# Substitutions in a minibinder against a Sel1 repeat protein

The target is a Sel1 repeat family protein from Hyphomicrobiales, possibly a single domain of it.

Target sequence: MLTRAGEGVEKSDVEAARWMKQAADARNVAGELEYALMLFNGVGVAKDEPGAAKLLVRAANRDNPVAQNRLARLLAAGRGAPKNLVEAMKWHILARSAGAQDEWLDDQLATLSQEQRAKADEAVRRYLGR

Starting minibinder, 82 residues: MSREDVARLFAFVKAVVEEANEKDEETYEEAVEATLDLLDSYADLDDEELIEALKEYLRTGGDDPESLERLRRVYERALRRR

The two are predicted to dock like this:
């Protein structure tokens, strides 16, 4: 009984990953985000943190605040791409300004120096003026 | 950067190049531009030789044998130093 219930969930996940990949390939931002999370967690598809990060970078640069928040988390933790607190702060500021509050990121980035914060602020200004 | 960080950065850039080579020109240019900007944010982290090799690999779309060979040498050296 337990194995059949688990098997049914796994098959549903594989089918969902296939549909989200198709949406991501078609540049649907919601599908792109969901597929990135499935890649990151290995849900319905083999785990692929760099592939997830790639999709999040793409969506974040298209002004998607959820993608910006998730990318900031990856960069703060060094998952999918090396840890980069200044770049994480840049994306966190952008996402937060669009309503994506994140207390974990607030805590992780609390230790940035004034110089690091200034670099992040400059990166935000450069992004907004692109 | 740690040994694991070097491998992560390489895997990330490789994933971008592989997808960009399968997409139209505009999509490729956007992905490259976004990734070059990200790579520049790592330049302050002290692995300039690796960053420059990765940027060249990215700019050439993985189609330049000289840039591929340079990246391979620099990548292996970066891993050995860790």
């Amino acid at each position: 009984m337990l194995t059949r219930a688990g098997e049914g969930v796994e098959k549903s996940d594989v089918e969902a990953a296939r549909w989200m990949k198709q949406a991501a390939d078609a540049r649907n931002v919601a599908g792109e985000l969901e597929y990135a999370l499935m890649l990151f967690n290995g849900v319905g598809v083999a785990k692929d943190e760099p592939g997830a990060a790639k999709l999040l970078v793409r969506a974040a640069n298209r002004d998607n605040p959820v993608a910006q928040n998730r990318l900031a988390r990856l960069l703060a933790a060094g998952r999918g791409a090396p840890k980069n607190l200044v770049e994480a702060m840049k994306w966190h500021i952008l996402a937060r300004s669009a309503g994506a509050q994140d207390e974990w990121l607030d805590d992780q980035l609390a230790t940035l120096s004034q110089e690091q914060r200034a670099k992040a602020d400059e990166a935000v200004r450069r992004y907004l003026g692109r | 950067m740690s040994r694991e960080d070097v491998a992560r950065l390489f895997a990330f850039v490789k994933a971008v190049v592989e997808e960009a080579n399968e997409k139209d020109e505009e999509t490729y240019e956007e992905a490259v531009e976004a990734t070059l900007d990200l790579l520049d944010s790592y330049a302050d982290l002290d692995d300039e030789e690796l960053i420059e090799a990765l940027k060249e690999y990215l700019r050439t779309g993985g189609d330049d044998p000289e840039s591929l060979e340079r990246l391979r040498r620099v990548y292996e050296r970066a891993l050995r130093r860790r």

The site spans the target's helical residues A53, K54, V57, R58, N61 and E87, together with a loop running from A81 to N84. The binder meets it mainly through helices 1 and 2. All structures and effects described here come from a predictive model, not from measurement, and real binding may differ.

Each step modifies the parent sequence, meaning the best design so far. Substitutions always refer to the binder.

## Step 1: D5N, Y42W and D44E

Binder D5 in helix 1 rests on target P82. In helix 2, Y42 hydrogen-bonds to the backbone of target P82 and packs against P82 and N84, while D44 grazes target K119.

The predicted effect is to weaken binding greatly. The model cannot place the variant reliably. Tryptophan is larger than tyrosine and lacks its hydroxyl, which may spoil the fit to the loop, but any of the substitutions could contribute.

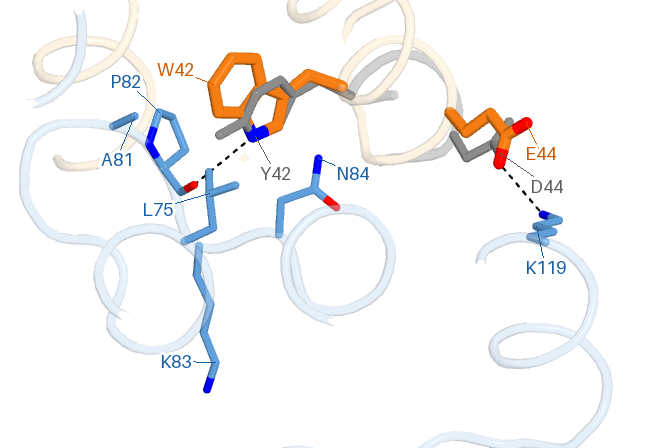
Y42W and D44E near target P82, N84 and K119, with old side chains in gray, new ones in orange and target residues in blue. Only one of the repeated predictions is pictured each time, with dashes for its possible hydrogen bonds; the discussion ignores those that don't recur across predictions.

## Step 2: F12L and Y42V

Binder F12 in helix 1 lies against target A53, K54 and V57, and Y42 holds the target loop. Both aromatic rings become smaller aliphatic groups.

In silico, this looks like a major downgrade, with no dependable bound arrangement. Valine has neither tyrosine's reach nor its hydroxyl, a plausible cause that this pair cannot separate from the effect of F12L.

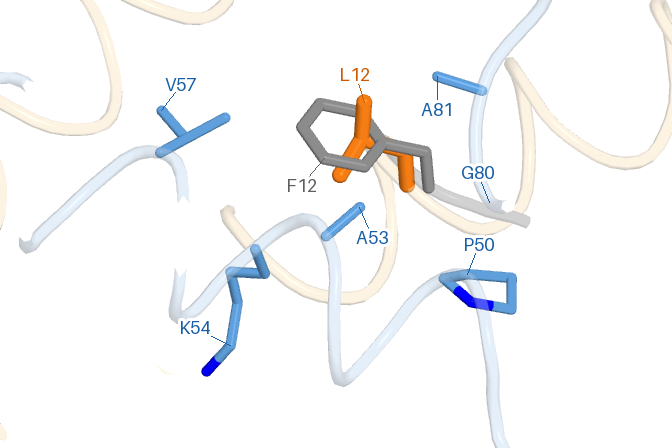
F12L beside target A53, K54 and V57.

## Step 3: V16Q, A34T and L38N

Binder V16 in helix 1 contacts target K54. In helix 2, A34 contacts target N61 and L38 contacts target E87.

The prediction flags a large affinity loss and leaves the docking uncertain. All the replacements are polar, and burying polar groups without hydrogen-bond partners is costly, which may be the problem.

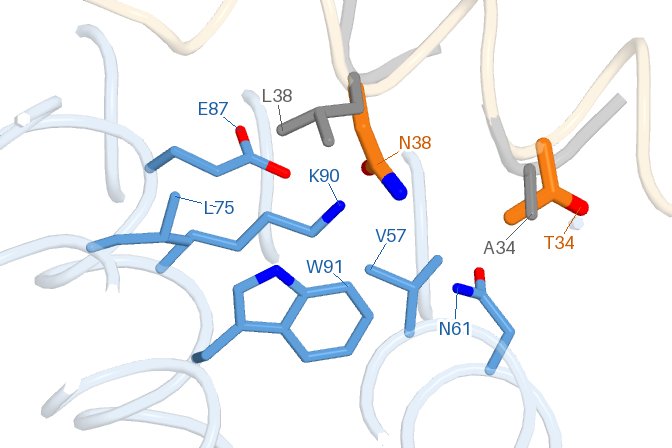
L38N and A34T, overlaid on the parent's pose, near target V57, N61 and E87.

## Step 4: V16Q and E19W

Binder V16 and E19, both in helix 1, pack against target K54. E19 also forms salt bridges with target K54 and R58.

With these substitutions, modelled binding is far weaker than for the parent sequence, and no reliable complex emerges. Tryptophan cannot replace the negative charge between these basic residues, although V16Q remains a suspect too.

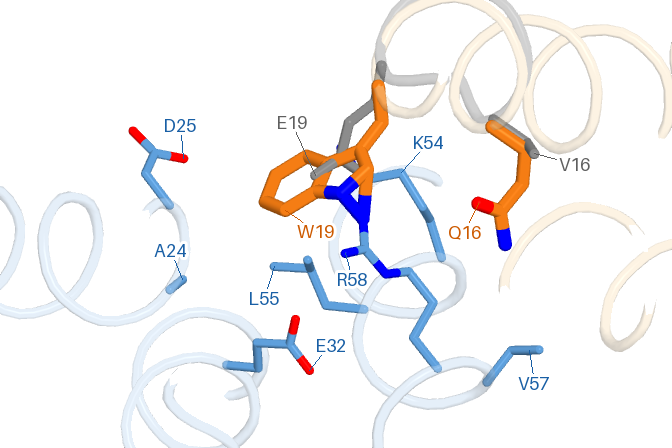
E19W and V16Q near target K54, L55 and R58.

## Step 5: A11D and Y42E

Binder A11 in helix 1 brushes target P50, and Y42 lies against target P82 and N84.

The expected result is much weaker binding, with the binder's position unresolved. Both substitutions put a carboxylate beside a proline, whose nonpolar ring probably offers little compensation for shedding water.

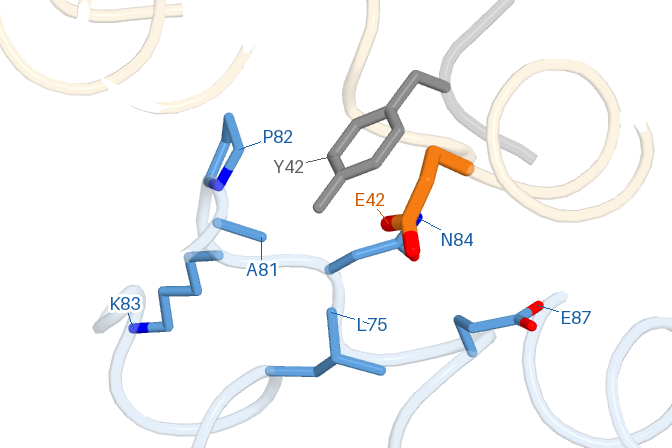
Y42E, overlaid on the parent's pose, near target P82, K83 and N84.

## Step 6: E19Y, Y42S and G62S

Binder E19 pairs with target K54 and R58, and Y42 bonds to the target loop. G62, in a binder loop, makes no lasting contact.

Computationally, the variant appears far poorer and has no trustworthy pose. Serine keeps a hydroxyl at position 42 but probably cannot reach as far. The simultaneous loss of E19's charge is an equally plausible cause.

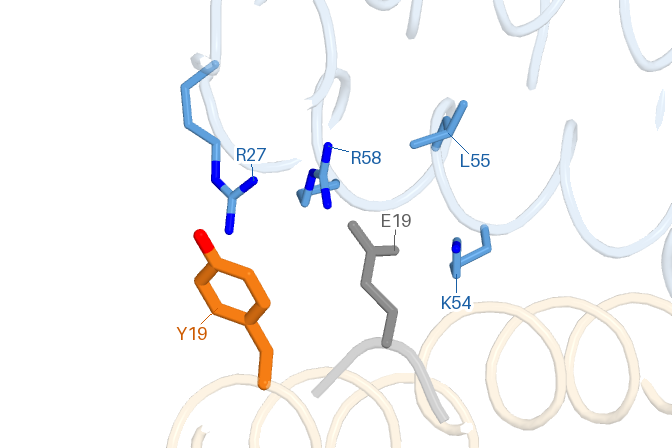
E19Y, overlaid on the parent's pose, near target K54 and R58.

## Step 7: E19Y, E22D and S67F

Of these binder residues, only E19 engages the target steadily, at K54 and R58. E22 lies in helix 1 and S67 in helix 4.

A severe drop in affinity is predicted, and the model settles on no convincing complex. Losing E19's salt bridges is the simplest interpretation, since the other positions have no persistent contacts to lose.

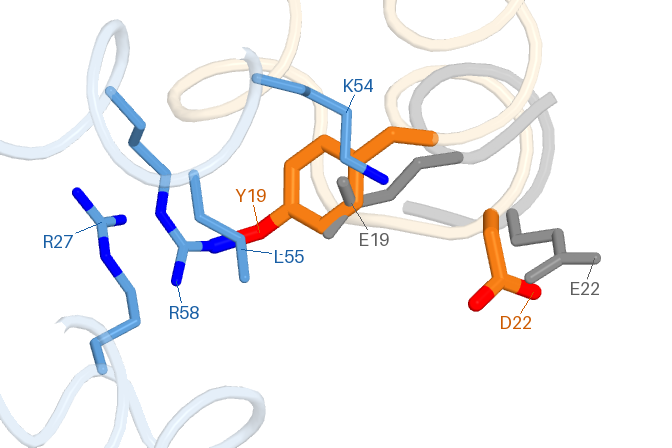
E19Y and E22D near target R27, K54 and R58.

## Step 8: E22D and K23L

Binder E22 has no regular partner. K23, in the loop after helix 1, only grazes target D25.

With this pair in place, predicted binding is far stronger, and the variant becomes the parent sequence. Binder L23 packs against target D25, D22 lightly touches it, and binder A31 gains contact with target R58. This edge of the interface may be seated more closely, though neither substitution can be credited alone.

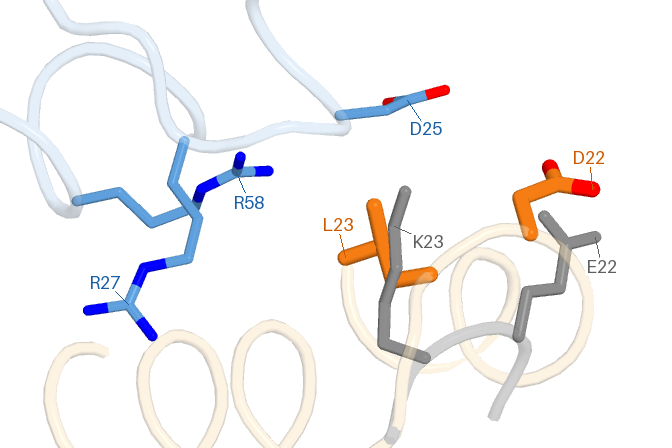
K23L and E22D near target D25, R27 and R58.

## Step 9: L36S and L38F

In helix 2 of the new parent, L36 has no stable target contact, while L38 lightly touches target V57, L75 and E87.

These substitutions are expected to leave binding about as it is, and the parent is kept. Binder F38 packs against target V57, L75 and A81, while S36 stays uninvolved. The nonpolar patch seems to have room for a ring, without an evident benefit.

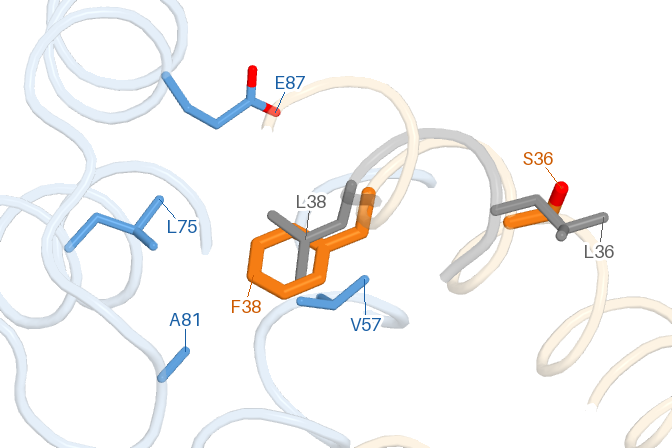
L38F and L36S, shown with target V57, L75, A81 and E87.

## Step 10: F12T, T27Q and E30D

Binder F12 covers target A53, K54 and V57. In helix 2, T27 packs against target R27, and E30 forms a salt bridge with that arginine.

The calculation points to a steep downgrade. Binder T12 hydrogen-bonds to the backbone of target G80 but gives up the ring's packing. Q27 keeps its contact, while the shorter D30 loses the salt bridge. The new hydrogen bond apparently cannot repay these losses.

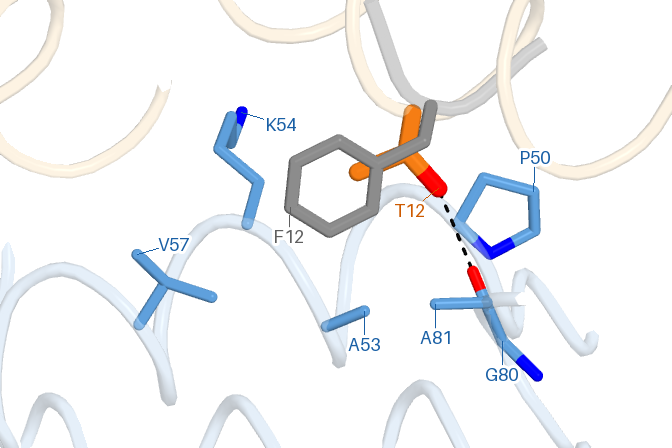
F12T near target A53, K54, V57 and G80.

## Step 11: V16I, E19Y and T27V

Binder V16 rests on target K54, and binder T27 on target R27. E19 bridges target K54 and R58 but also sits near the like-charged target D25.

The model signals a large affinity loss and gives no secure placement. Any relief of repulsion from D25 seems insufficient. Every aromatic replacement of E19 so far has accompanied this result, although never as a lone substitution.

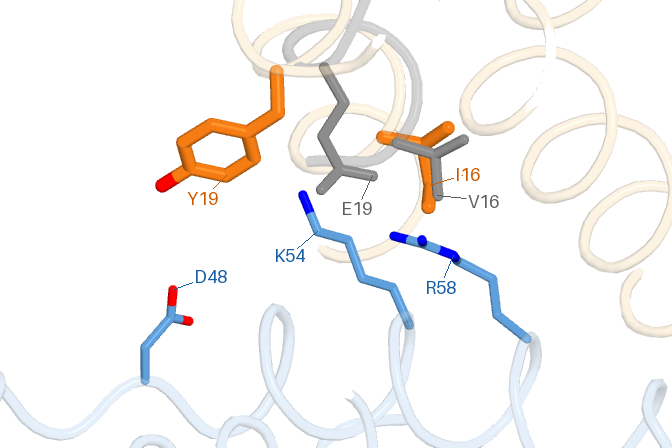
E19Y and V16I near target D48, K54 and R58.

## Step 12: A15Q, A34M and Y42T

Binder A15 in helix 1 skims target K54, A34 packs against target N61, and Y42 holds target P82 and N84.

Relative to the parent, computed binding is much weaker, with no credible docking. Longer side chains may crowd the alanine sites, and threonine is unlikely to reproduce tyrosine's contacts.

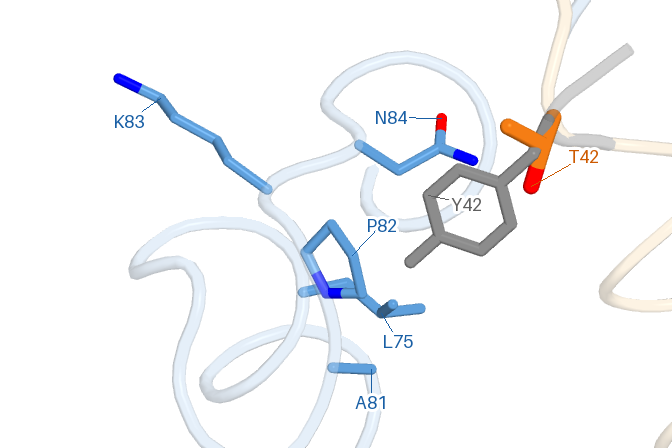
Y42T, overlaid on the parent's pose, near target A81, P82 and N84.

## Step 13: M1L, L9M and D44W

Binder M1, at the chain's start, and L9, in helix 1, both pack against target P82. D44 now forms a salt bridge with target K119.

The predicted effect is weaker binding. Binder M9 maintains its contact, but L1 hardly reaches P82. W44 trades the salt bridge for packing on target V86 and K119, and binder R8 loses contact with target G80. The added nonpolar surface appears not to offset what is lost.

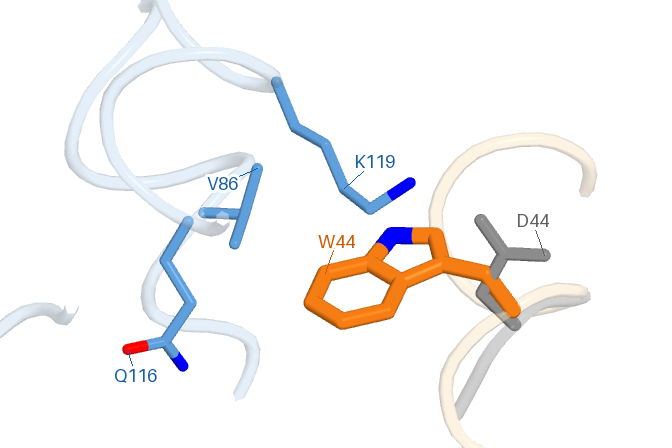
D44W near target V86, Q116 and K119.

## Step 14: L23K and S41A

Binder L23 packs against target D25. S41, in helix 2, hydrogen-bonds to target N84 through both backbone and side chain, and rests on target E87.

In silico, this is a substantial downgrade. Binder A41 keeps the backbone bond and packing but loses the side-chain bond. K23 pairs with target D25 while approaching the positive target K21, and binder D44 loses its salt bridge to target K119. The missing serine hydroxyl is one plausible cause.

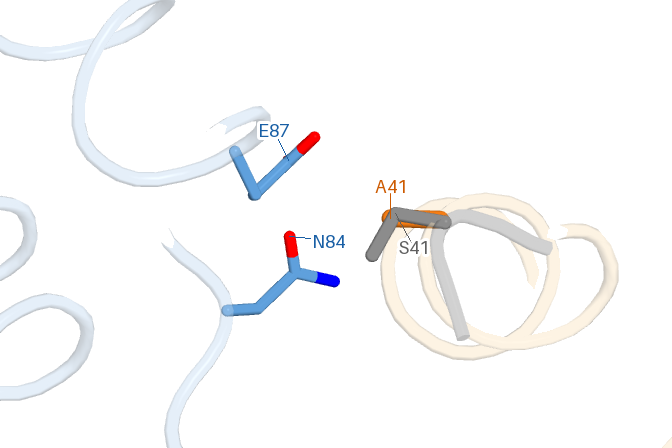
S41A beside target N84 and E87.

## Step 15: L23E and S41N

The same binder positions change: L23, against target D25, and S41, against target N84 and E87.

The prediction warns of a large affinity loss. Yet binder E23 forms salt bridges with target K54 and R58, and N41 hydrogen-bonds to target E87 and R126. The side-chain bond to target N84 disappears, while binder R8 leaves target G78, G80 and A81 for P82. A disturbed grip on the loop may outweigh the new polar contacts.

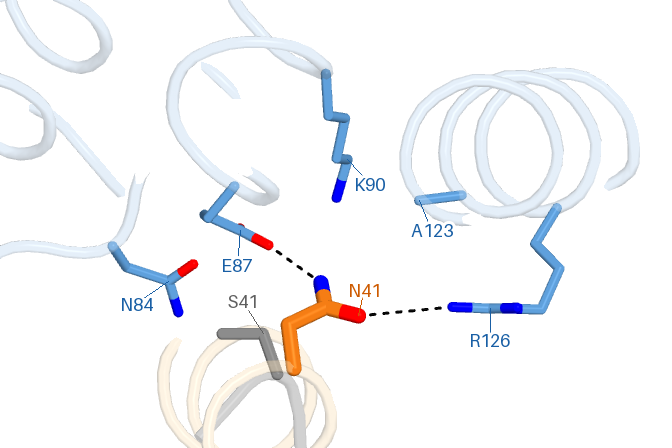
S41N near target N84, E87 and R126.

## Step 16: A15G, L23F and E30R

Binder A15 lightly contacts target K54, L23 lies on target D25, and E30 pairs with target R27.

With these changes, expected binding is far weaker, and the complex is poorly defined. E30R turns an attraction into a likely repulsion, and glycine may destabilize helix 1. The contribution of L23F is unknown.

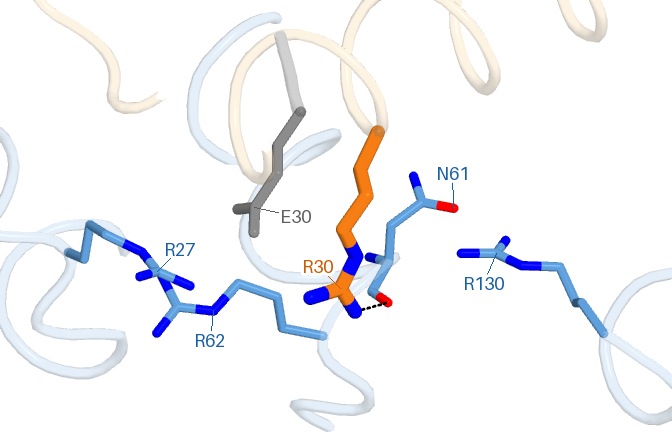
E30R near target R27, N61 and R62.

## Step 17: F12L, L23K and L45D

Binder F12 packs against target A53, K54 and V57, and L23 against target D25. L45, in helix 2, touches target N84.

Binding is predicted to stay about the same, so the parent remains. Binder L12 retains target A53 and K54, while binder A34 picks up V57. K23 again pairs with target D25 near K21. D45 makes no steady contact, and binder contacts from R8 to target G80 and from A31 to target R58 lapse.

Because F12L and L23K are tolerated here, their companions Y42V and S41A become likelier causes of the losses in steps 2 and 14. Leucine 23 alone may not explain step 8 either.

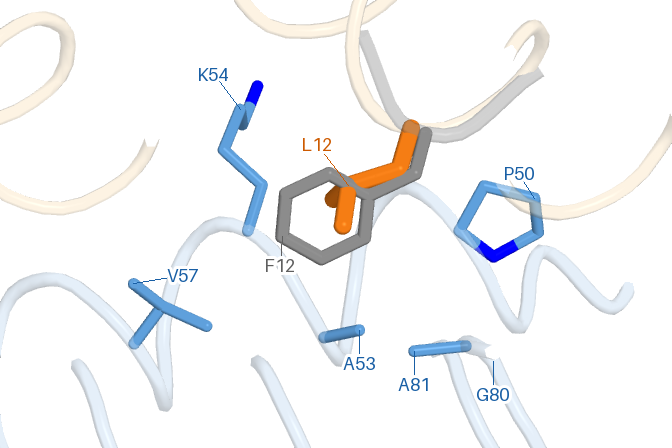
F12L near target A53, K54 and V57.

## Step 18: V6L, T35S and D46A

Binder V6 lies in helix 1, T35 in helix 2 and D46 in the following loop. None contacts the target consistently.

The modelled result is an upgrade, and the variant becomes the parent sequence. Of the new residues, only S35 reaches the target, grazing V57. Binder R8 gains packing on target P82, while binder E26 loses a salt bridge to target R27. These contacts do not clearly explain the gain.

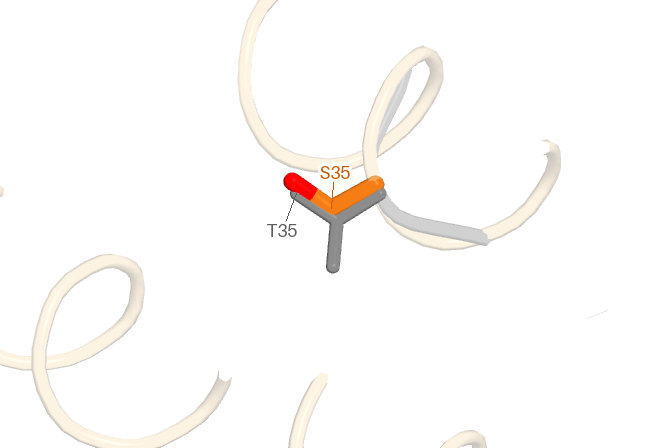
T35S, with no target residue close enough to be drawn.

## Step 19: L38F and A78V

Binder L38 packs against target E87, while A78 in helix 4 has no persistent target contact.

The prediction indicates little change in affinity, and the parent is retained. Binder F38 again lies against target V57, L75 and A81, and V78 makes no steady contact. As in step 9, the ring seems to fit without adding an advantage.

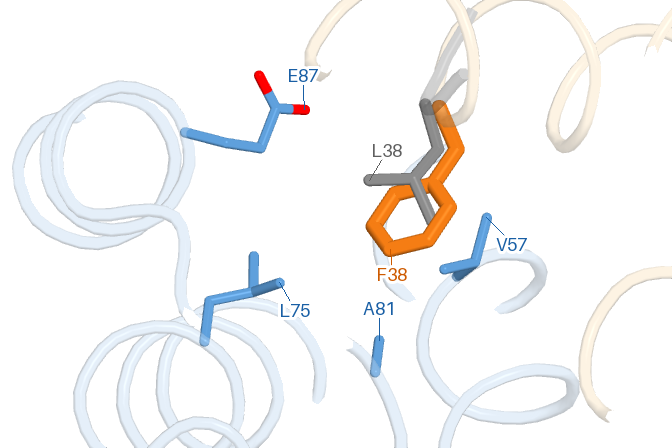
L38F near target V57, L75, A81 and E87.

## The resulting design

The best design comes from step 18 and carries V6L, E22D, K23L, T35S and D46A. It is predicted to bind far better than the starting sequence, with a confidently modelled interface.

Final sequence: MSREDLARLFAFVKAVVEEANDLDEETYEEAVEASLDLLDSYADLADEELIEALKEYLRTGGDDPESLERLRRVYERALRRR

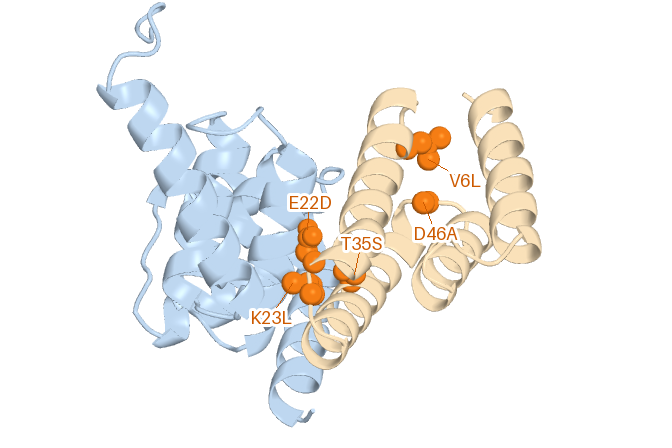
The final complex, with the target in pale blue, the binder in pale orange and side chains that differ from the start as orange spheres.

## What the predictions favor

Since substitutions were always combined, preferences at individual positions are inferences.

At the target loop, the predictions favor binder Y42, which both packs and hydrogen-bonds, and S41, whose small hydroxyl group reaches target N84. Binder M1, D5, R8 and L9 surround target P82, and R8 also bonds to the backbone of target G78.

Against the target helices, they favor nonpolar side chains: phenylalanine or leucine at binder positions 12 and 38, valine at 16, and alanine at 11, 15, 31 and 34.

The target's basic residues are best matched by acids: binder E19 for K54 and R58, E30 for R27, and D44 for K119. Binder D22 with L23 is the favored combination near target D25. In the final model, D22 pairs with target K21 and L23 also packs on target R58, although lysine at 23 can be tolerated.

The predictions argue against replacing binder Y42 or S41, putting an aromatic ring at 19, shortening or reversing the acid at 30, or introducing polar groups at the nonpolar positions 12, 16 and 38. They give no support to trading these established interactions for new contacts elsewhere.